# Exploring a minibinder's interface with an Anopheles CHHC protein

A phenylalanine in a loop, right beside a proline, marked the binding site on the target, a CHHC U11-48K-type domain-containing protein from Anopheles. The sequence used may represent just one domain of it.

Target sequence: MTDEMLICPYNESHVIVRHRMPYHLAKCKKHHDANQSLQTCPFNAMHVMPKENIRTHIQSCPDYIKQHI

Starting minibinder, 84 residues: SNMSKKDIAKALKKEDKILDKTDDLEKKHKGEDKKIVKAFKKNVKNKIRGINQEIASPAPDKDDVEDKVLVLENGLDSLASALS

In silico complex, binder last:
């Protein structure tokens, strides 16, 4: 089954295969978020949000909860 | 796709720095925040193990290794900022 192609939220000309999107987002944000107001979740880089929302997000993040016993 | 000895050394150095900074972050925090850092530390160690398995493979991909390390660096920075 071929991976889905997704459009980068930072630049619509960036079309990235789904399983590579987290790695692309990590690089792309450096070019488009000079003050780095957006951050990725420490437990899933596909979860992008304002940095002030990260801590609240972690409390309900499925990827954190799955690791948390 | 192939990694030079320089590329490997650089990636391993970044991994060590991530682990050191994560340990420091764990020491700074208590209670629920410390639990969050411990979970992140476990995640980082598992991801580093996978990265190192690729580095040791017959044809490691430089861009893939560097991308995976960058995701860990960004995750650490995000966690440190969120707990500050």
């Amino acid at each position: 089954m071929t991976d889905e192609m997704l459009i980068c939220p930072y630049n619509e000309s960036h079309v990235i295969v789904r399983h590579r999107m987290p790695y692309h987002l990590a690089k792309c944000k450096k070019h488009h978020d000079a003050n780095q107001s957006l951050q990725t979740c420490p437990f899933n880089a596909m979860h992008v949000m304002p940095k002030e929302n990260i801590r609240t997000h972690i409390q309900s993040c499925p990827d954190y909860i799955k690791q948390h016993i | 796709s192939n990694m030079s000895k320089k590329d490997i050394a650089k990636a391993l150095k970044k991994e060590d720095k991530i682990l050191d900074k994560t340990d420091d972050l764990e020491k700074k925090h208590k209670g629920e925040d410390k639990k969050i850092v411990k979970a992140f530390k476990k995640n980082v160690k598992n991801k580093i193990r996978g990265i190192n398995q690729e580095i040791a493979s017959p044809a490691p991909d430089k861009d893939d290794v560097e991308d995976k390390v960058l995701v860990l660096e960004n995750g650490l920075d995000s966690l440190a900022s969120a707990l500050s």

The binder's second helix lay against that residue, Phe43, and the target's nearby Pro42 and Tyr64. Its third helix ran from a target helix bearing Arg20, Tyr23 and Lys27 toward a strand containing the target's Gln39 and Thr40. Every structure and effect described here was computed rather than measured. Each step mutated the current lead, meaning the best binder design up to that point.

## Step 1: Asp67Gly

Asp67, in the binder's third helix, formed salt bridges with the target's Arg20 and Lys27 and rested against its Tyr23. With glycine there, the design performed about as well in silico as the starting sequence, which remained the current lead.

Glycine lost the salt bridges and only grazed Tyr23, while binder Ala82 lost contact with target Arg55. The charge pairs apparently added little net benefit, as often happens where water competes for them.

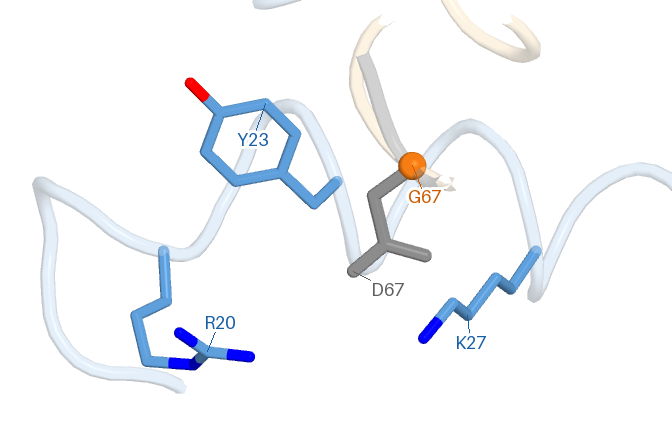
Asp67Gly, with the old side chain in gray, the new residue in orange and target residues Arg20, Tyr23 and Lys27 in blue. Throughout, dashed lines are the polar contacts of just the one model drawn; the text follows the consensus of the predictions, so the two can differ.

## Step 2: Asp33Gln

In the second helix, binder Asp33 paired with the positive charge of target Arg55. Swapping it for neutral glutamine made no appreciable difference to the prediction, and the mutation was dropped.

Gln33 still lay against Arg55 without the salt bridge, suggesting that a negative charge was dispensable here.

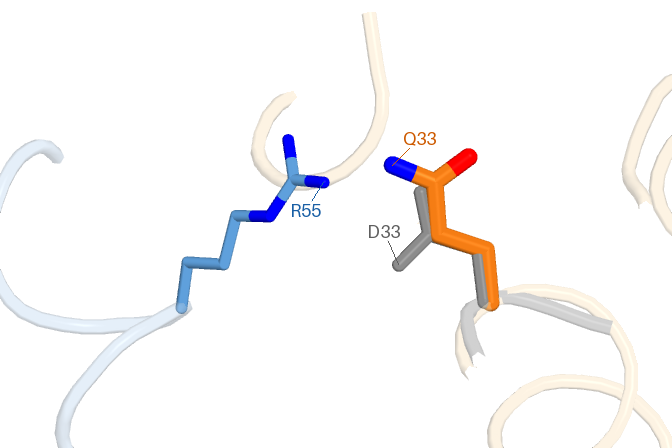
Asp33Gln beside target Arg55.

## Step 3: Leu70Tyr

Leu70, on the binder's third helix, sat against target Ala26, Lys27 and Lys30. The tyrosine variant came out level with the current lead, so leucine stayed.

The ring covered the same residues. Elsewhere, binder Asn74 gained a hydrogen bond to target Thr40, and binder Ala82 parted from target Arg55. Either side chain seemed adequate for a patch made of an alanine and lysine stalks.

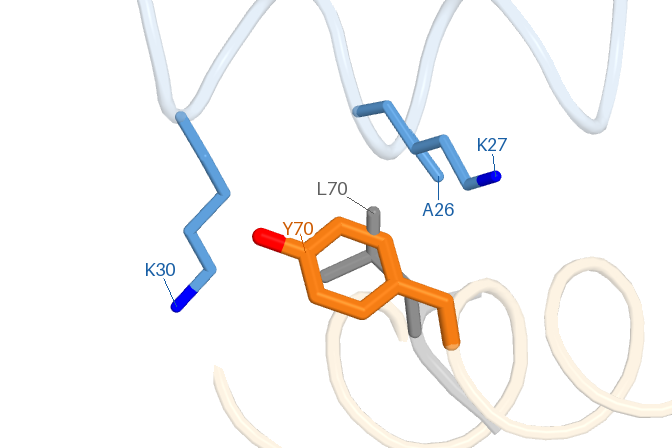
Leu70Tyr with target Ala26, Lys27 and Lys30.

## Step 4: Ser81Asp

Near the end of the third helix, binder Ser81 made only glancing contact with target Lys51. The aspartate variant outperformed the starting design in silico and became the current lead.

Asp81 hardly reached Lys51 either, although binder Ser78 now settled against target Pro42. Longer-range attraction to the lysine may have helped, but the contacts offered no clear explanation.

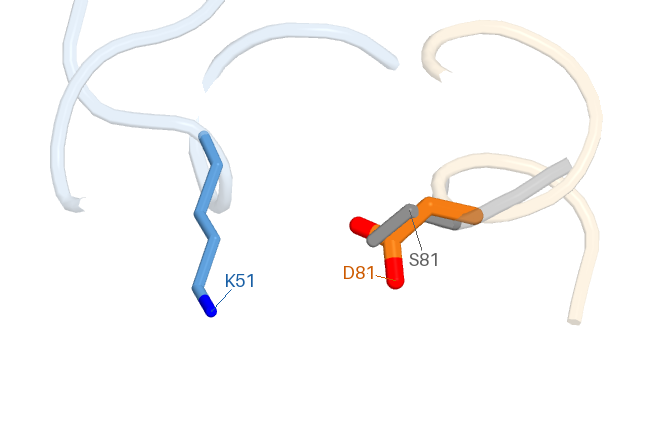
Ser81Asp near target Lys51.

## Step 5: Asn74Ser

Asn74, midway along the binder's third helix, just brushed target Ala26. Shortening it to serine gave a design that outperformed the current lead in silico, and the mutation was carried forward with Asp81.

Ser74 fitted against Ala26 and hydrogen-bonded to target Lys29 through both backbone and side chain. One turn along, binder Ser78 gained hydrogen bonds to target Lys29, Gln39 and Thr40, while binder Leu70 lost touch with target Lys30. The smaller residue probably made room for Lys29 to join a polar network involving both serines.

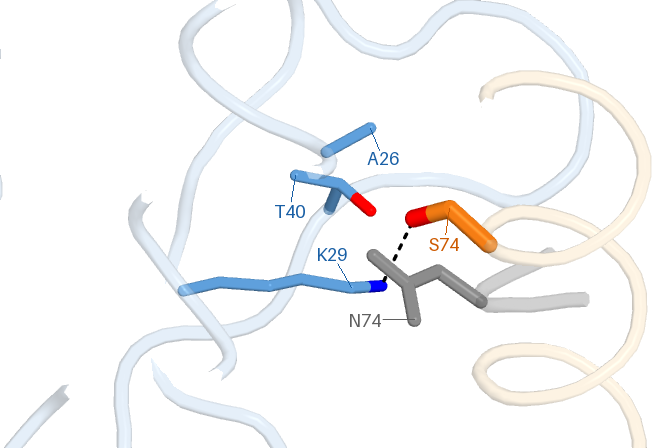
Asn74Ser with target Ala26, Lys29 and Thr40.

## Step 6: Lys21Asp

Lys21 belonged to the binder's first helix and had no consistent contact with the target. Reversing its charge left computed performance essentially unchanged, and the current lead stood.

Aspartate found no partner on the target either, so the position was probably too remote to matter.

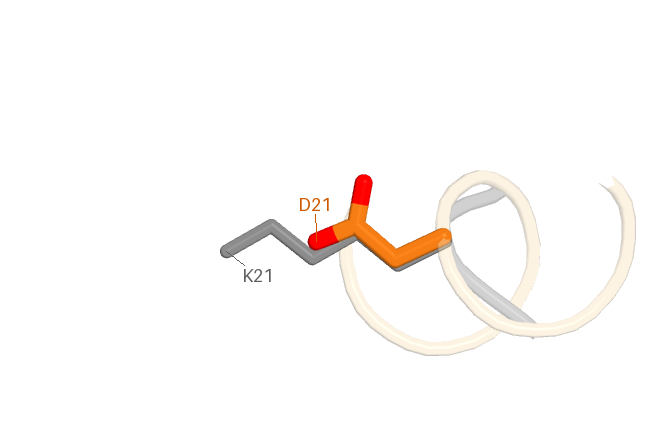
Lys21Asp, with no target residue near enough to be drawn.

## Step 7: Phe40Val

From the second helix, binder Phe40 pressed against the target's Pro42 and Phe43. The valine variant underperformed in silico by a wide margin and was discarded.

Valine still touched both residues, but binder Ile36 lost its contacts with target Phe43 and Tyr64, and binder Ser78 came away from Pro42. Gains elsewhere, including a salt bridge from binder Asp81 to target Lys51, did not compensate. The large ring likely supported a whole hydrophobic cluster that valine was too small to maintain.

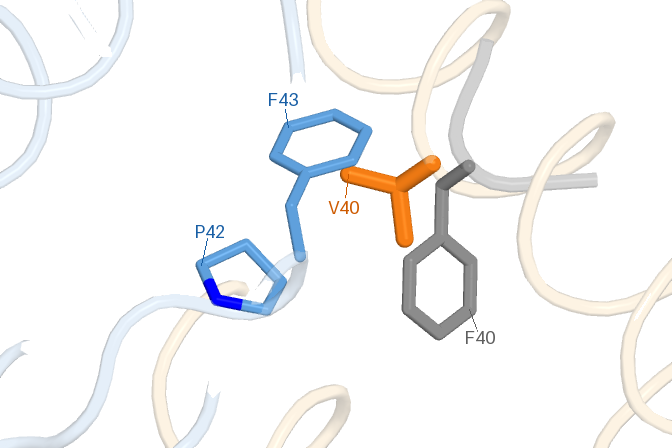
Phe40Val facing target Pro42 and Phe43.

## Step 8: Ala39Leu/Lys42Gln

Both mutations fell in the binder's second helix, where Ala39 nestled against target Phe43 and Tyr64, and Lys42 skimmed target Gln67. Together they underperformed the current lead in silico, and neither was kept.

Leu39 reached target Tyr64 and His68 but no longer met Phe43, while Gln42 remained at the fringe of Gln67. Leucine may have been too bulky for alanine's niche, though the two mutations were not tested separately.

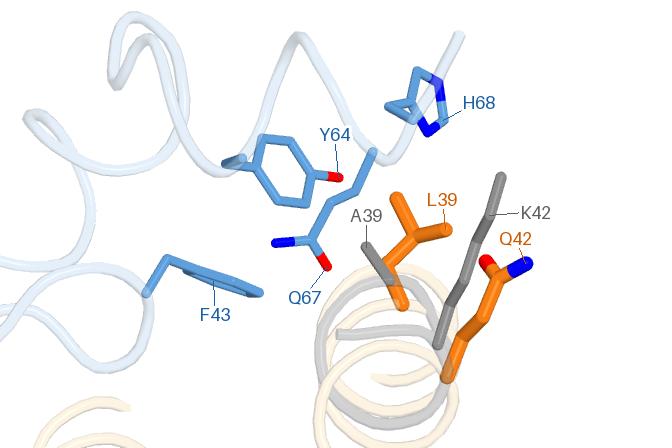
Ala39Leu/Lys42Gln with target Phe43, Tyr64, Gln67 and His68.

## Step 9: Lys35Glu/Ser74Asn

Binder Lys35, in the second helix, lightly touched target Tyr64 and His68, while binder Ser74 engaged target Ala26 and Lys29. This pair of mutations underperformed in silico, leaving the current lead in place.

Glu35 leaned on His68, and new salt bridges appeared elsewhere. Asn74, however, scarcely met Ala26 or Lys29, and binder Ser78 lost the hydrogen bonds gained in step 5. Given that earlier comparison, the return to asparagine could account for the decline, and the effect of Glu35 remained unknown.

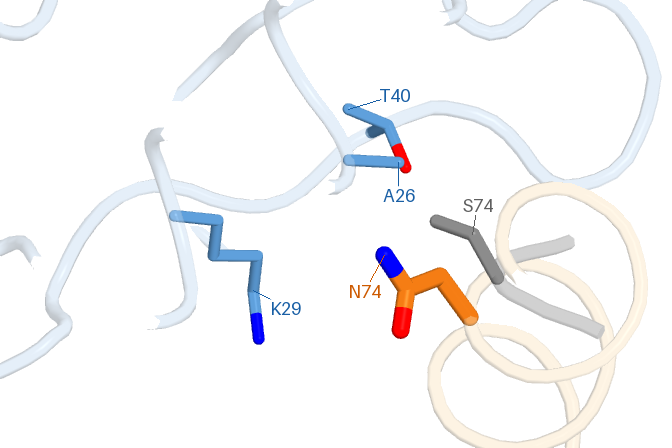
Ser74Asn with target Ala26, Lys29 and Thr40.

## Step 10: Ser78Glu

Ser78, on the binder's third helix, hydrogen-bonded to target Lys29, Gln39 and Thr40 and lay against target Pro42. With glutamate in its place, the design heavily underperformed in silico and was set aside.

Glu78 formed a salt bridge with Lys29 and still contacted the strand, but binder Ser74 lost its hydrogen bonds to that lysine. The longer side chain probably disrupted a close-fitting network worth more than the new charge pair.

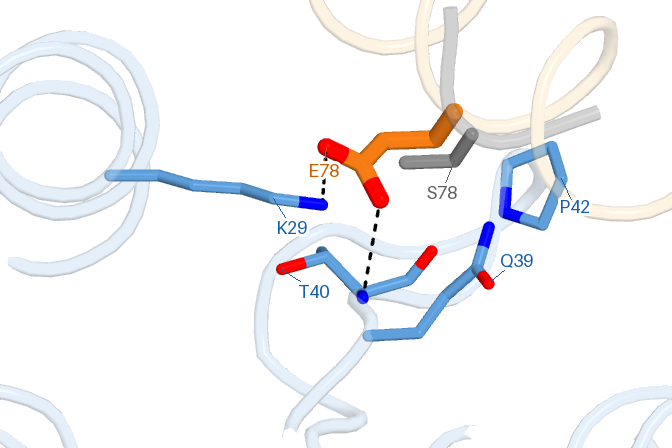
Ser78Glu among target Lys29, Gln39, Thr40 and Pro42.

## Step 11: Lys68Leu

Binder Lys68 rested on target Tyr23 from the third helix. Leucine neither outperformed nor underperformed it in silico, so lysine was retained.

Leu68 made the same contact, suggesting that the tyrosine accepted the hydrocarbon portion of either side chain.

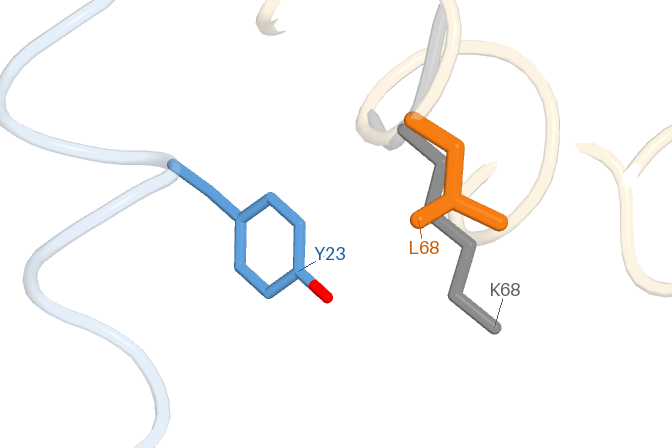
Lys68Leu beside target Tyr23.

## Step 12: Ser74Thr

Binder Ser74 touched target Ala26 and hydrogen-bonded to target Lys29; threonine preserved its hydroxyl and added a methyl group. The variant underperformed the current lead in silico and went no further.

Thr74 made only marginal contact with target Ala26, Lys29 and Thr40, and binder Ser78 again lost the hydrogen bonds from step 5. A hydroxyl alone seemed insufficient, perhaps because branching so close to the backbone spoiled the fit.

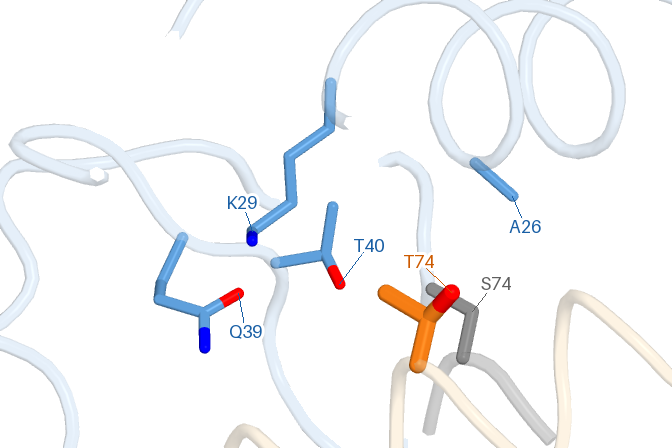
Ser74Thr with target Ala26, Lys29, Gln39 and Thr40.

## Step 13: Asp67Phe

In the current lead, Asp67 still bridged to target Arg20 and Lys27 and touched target Tyr23. Placing phenylalanine there produced a design that underperformed in silico, so aspartate stayed.

Phe67 kept only the Tyr23 contact. Because glycine had shed the same salt bridges without penalty, albeit in an earlier design, the likelier problem was a bulky nonpolar ring beside charged target residues.

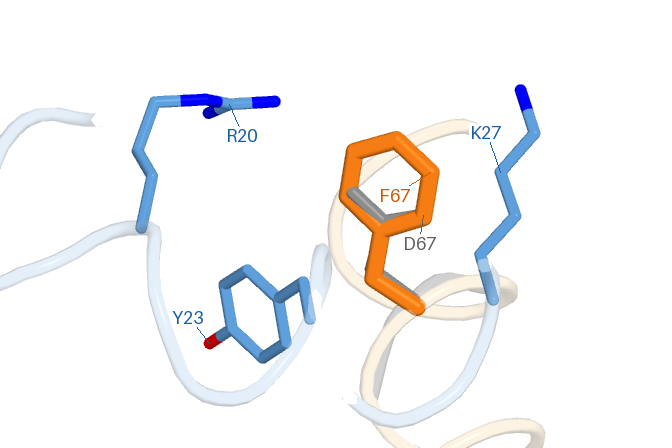
Asp67Phe with target Arg20, Tyr23 and Lys27.

## Step 14: Ser74Trp/Leu79Met

On the binder's third helix, Ser74 contacted target Ala26 and Lys29, and Leu79 lay on target Pro42. The double mutant underperformed severely in silico and was not adopted.

Met79 preserved the proline contact. Trp74 spread across target Leu25, Ala26, Lys29, Gln39 and Thr40 and hydrogen-bonded to Gln39, but binder Ser78 lost its bonds to Lys29 and Gln39. Disruption of the serine network would fit the other results at position 74, although a cost from methionine could not be excluded.

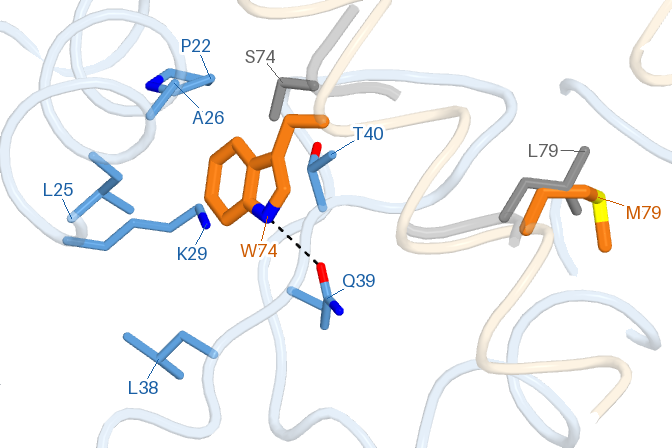
Ser74Trp/Leu79Met with target Pro22, Leu25, Ala26, Lys29, Leu38, Gln39 and Thr40.

## Step 15: Lys47Ala

Lys47, in the binder's second helix, had no lasting partner on the target. Trimming it to alanine roughly tied with the current lead in silico, and the mutation was left behind.

Ala47 was similarly unengaged. Binder Asn43 slipped away from target Gln67, apparently at little cost.

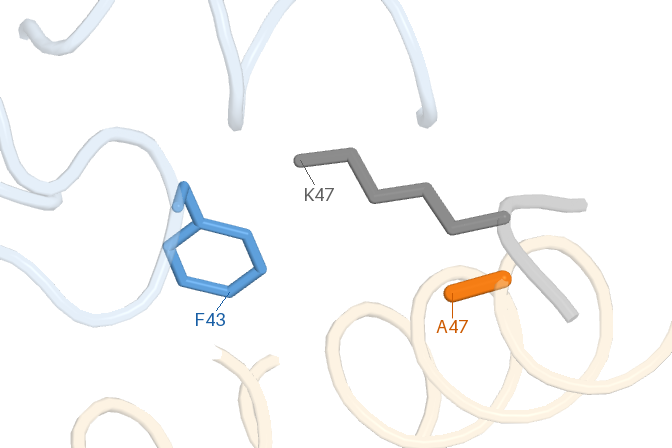
Lys47Ala near target Phe43.

## Step 16: Asn43Leu/Val71Tyr

Binder Asn43, in the second helix, lay against target Gln67, and binder Val71, in the third, against target Tyr23. Mutated together, they outperformed the current lead in silico, and both changes were kept.

Leu43 held on to Gln67 and added target Phe43. Tyr71 extended across target Pro22, Tyr23 and Ala45, hydrogen-bonding to the backbone of Ala45. Binder Ala39 and Lys42 also gained contacts with Gln67. Leucine plausibly enlarged the hydrophobic cluster while tyrosine linked the target's helix and loop, but neither could be credited individually.

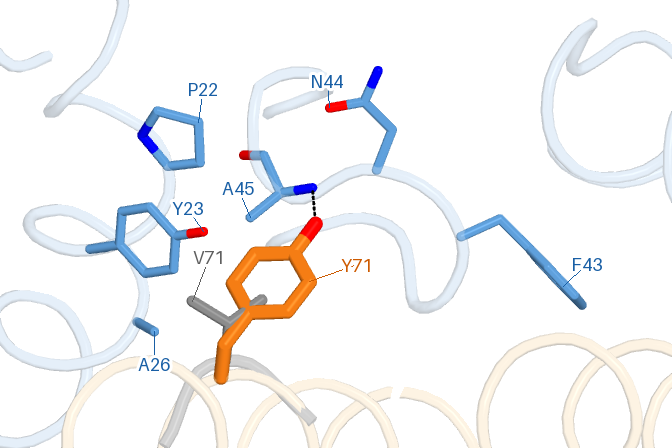
Val71Tyr with target Pro22, Tyr23, Ala26, Phe43, Asn44 and Ala45.

## The resulting design

The best design carried Asn43Leu/Val71Tyr/Asn74Ser/Ser81Asp. It far outperformed the starting binder in silico, and its interface was predicted with confidence.

Final sequence: SNMSKKDIAKALKKEDKILDKTDDLEKKHKGEDKKIVKAFKKLVKNKIRGINQEIASPAPDKDDVEDKVLYLESGLDSLADALS

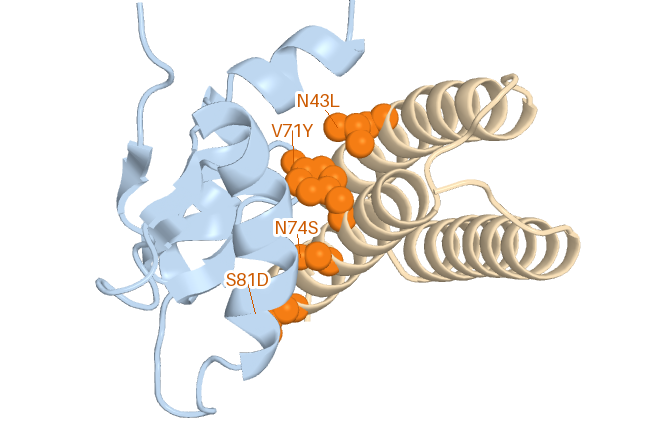
The final complex, with the target in pale blue, the binder in pale orange and side chains that differ from the start as orange spheres.

## What this target wants from a binder

The predictions favored a hydrophobic cluster around target Pro42, Phe43 and Tyr64, with a large aromatic residue at binder position 40, accompanied by Ile36, Leu79 and probably a small residue at 39. They also favored serines at binder positions 74 and 78, whose short polar side chains together engaged target Lys29, Gln39 and Thr40. Binder Leu43 and Tyr71 helped as a pair, and Asp81 helped for less obvious reasons.

Binder positions 21, 33, 47, 68 and 70 tolerated the substitutions tried. The changes to avoid, according to the predictions, were shrinking Phe40, enlarging either serine and putting a bulky nonpolar ring at 67. Added salt bridges did not rescue modelled binding when the hydrophobic cluster or the serine network was disturbed.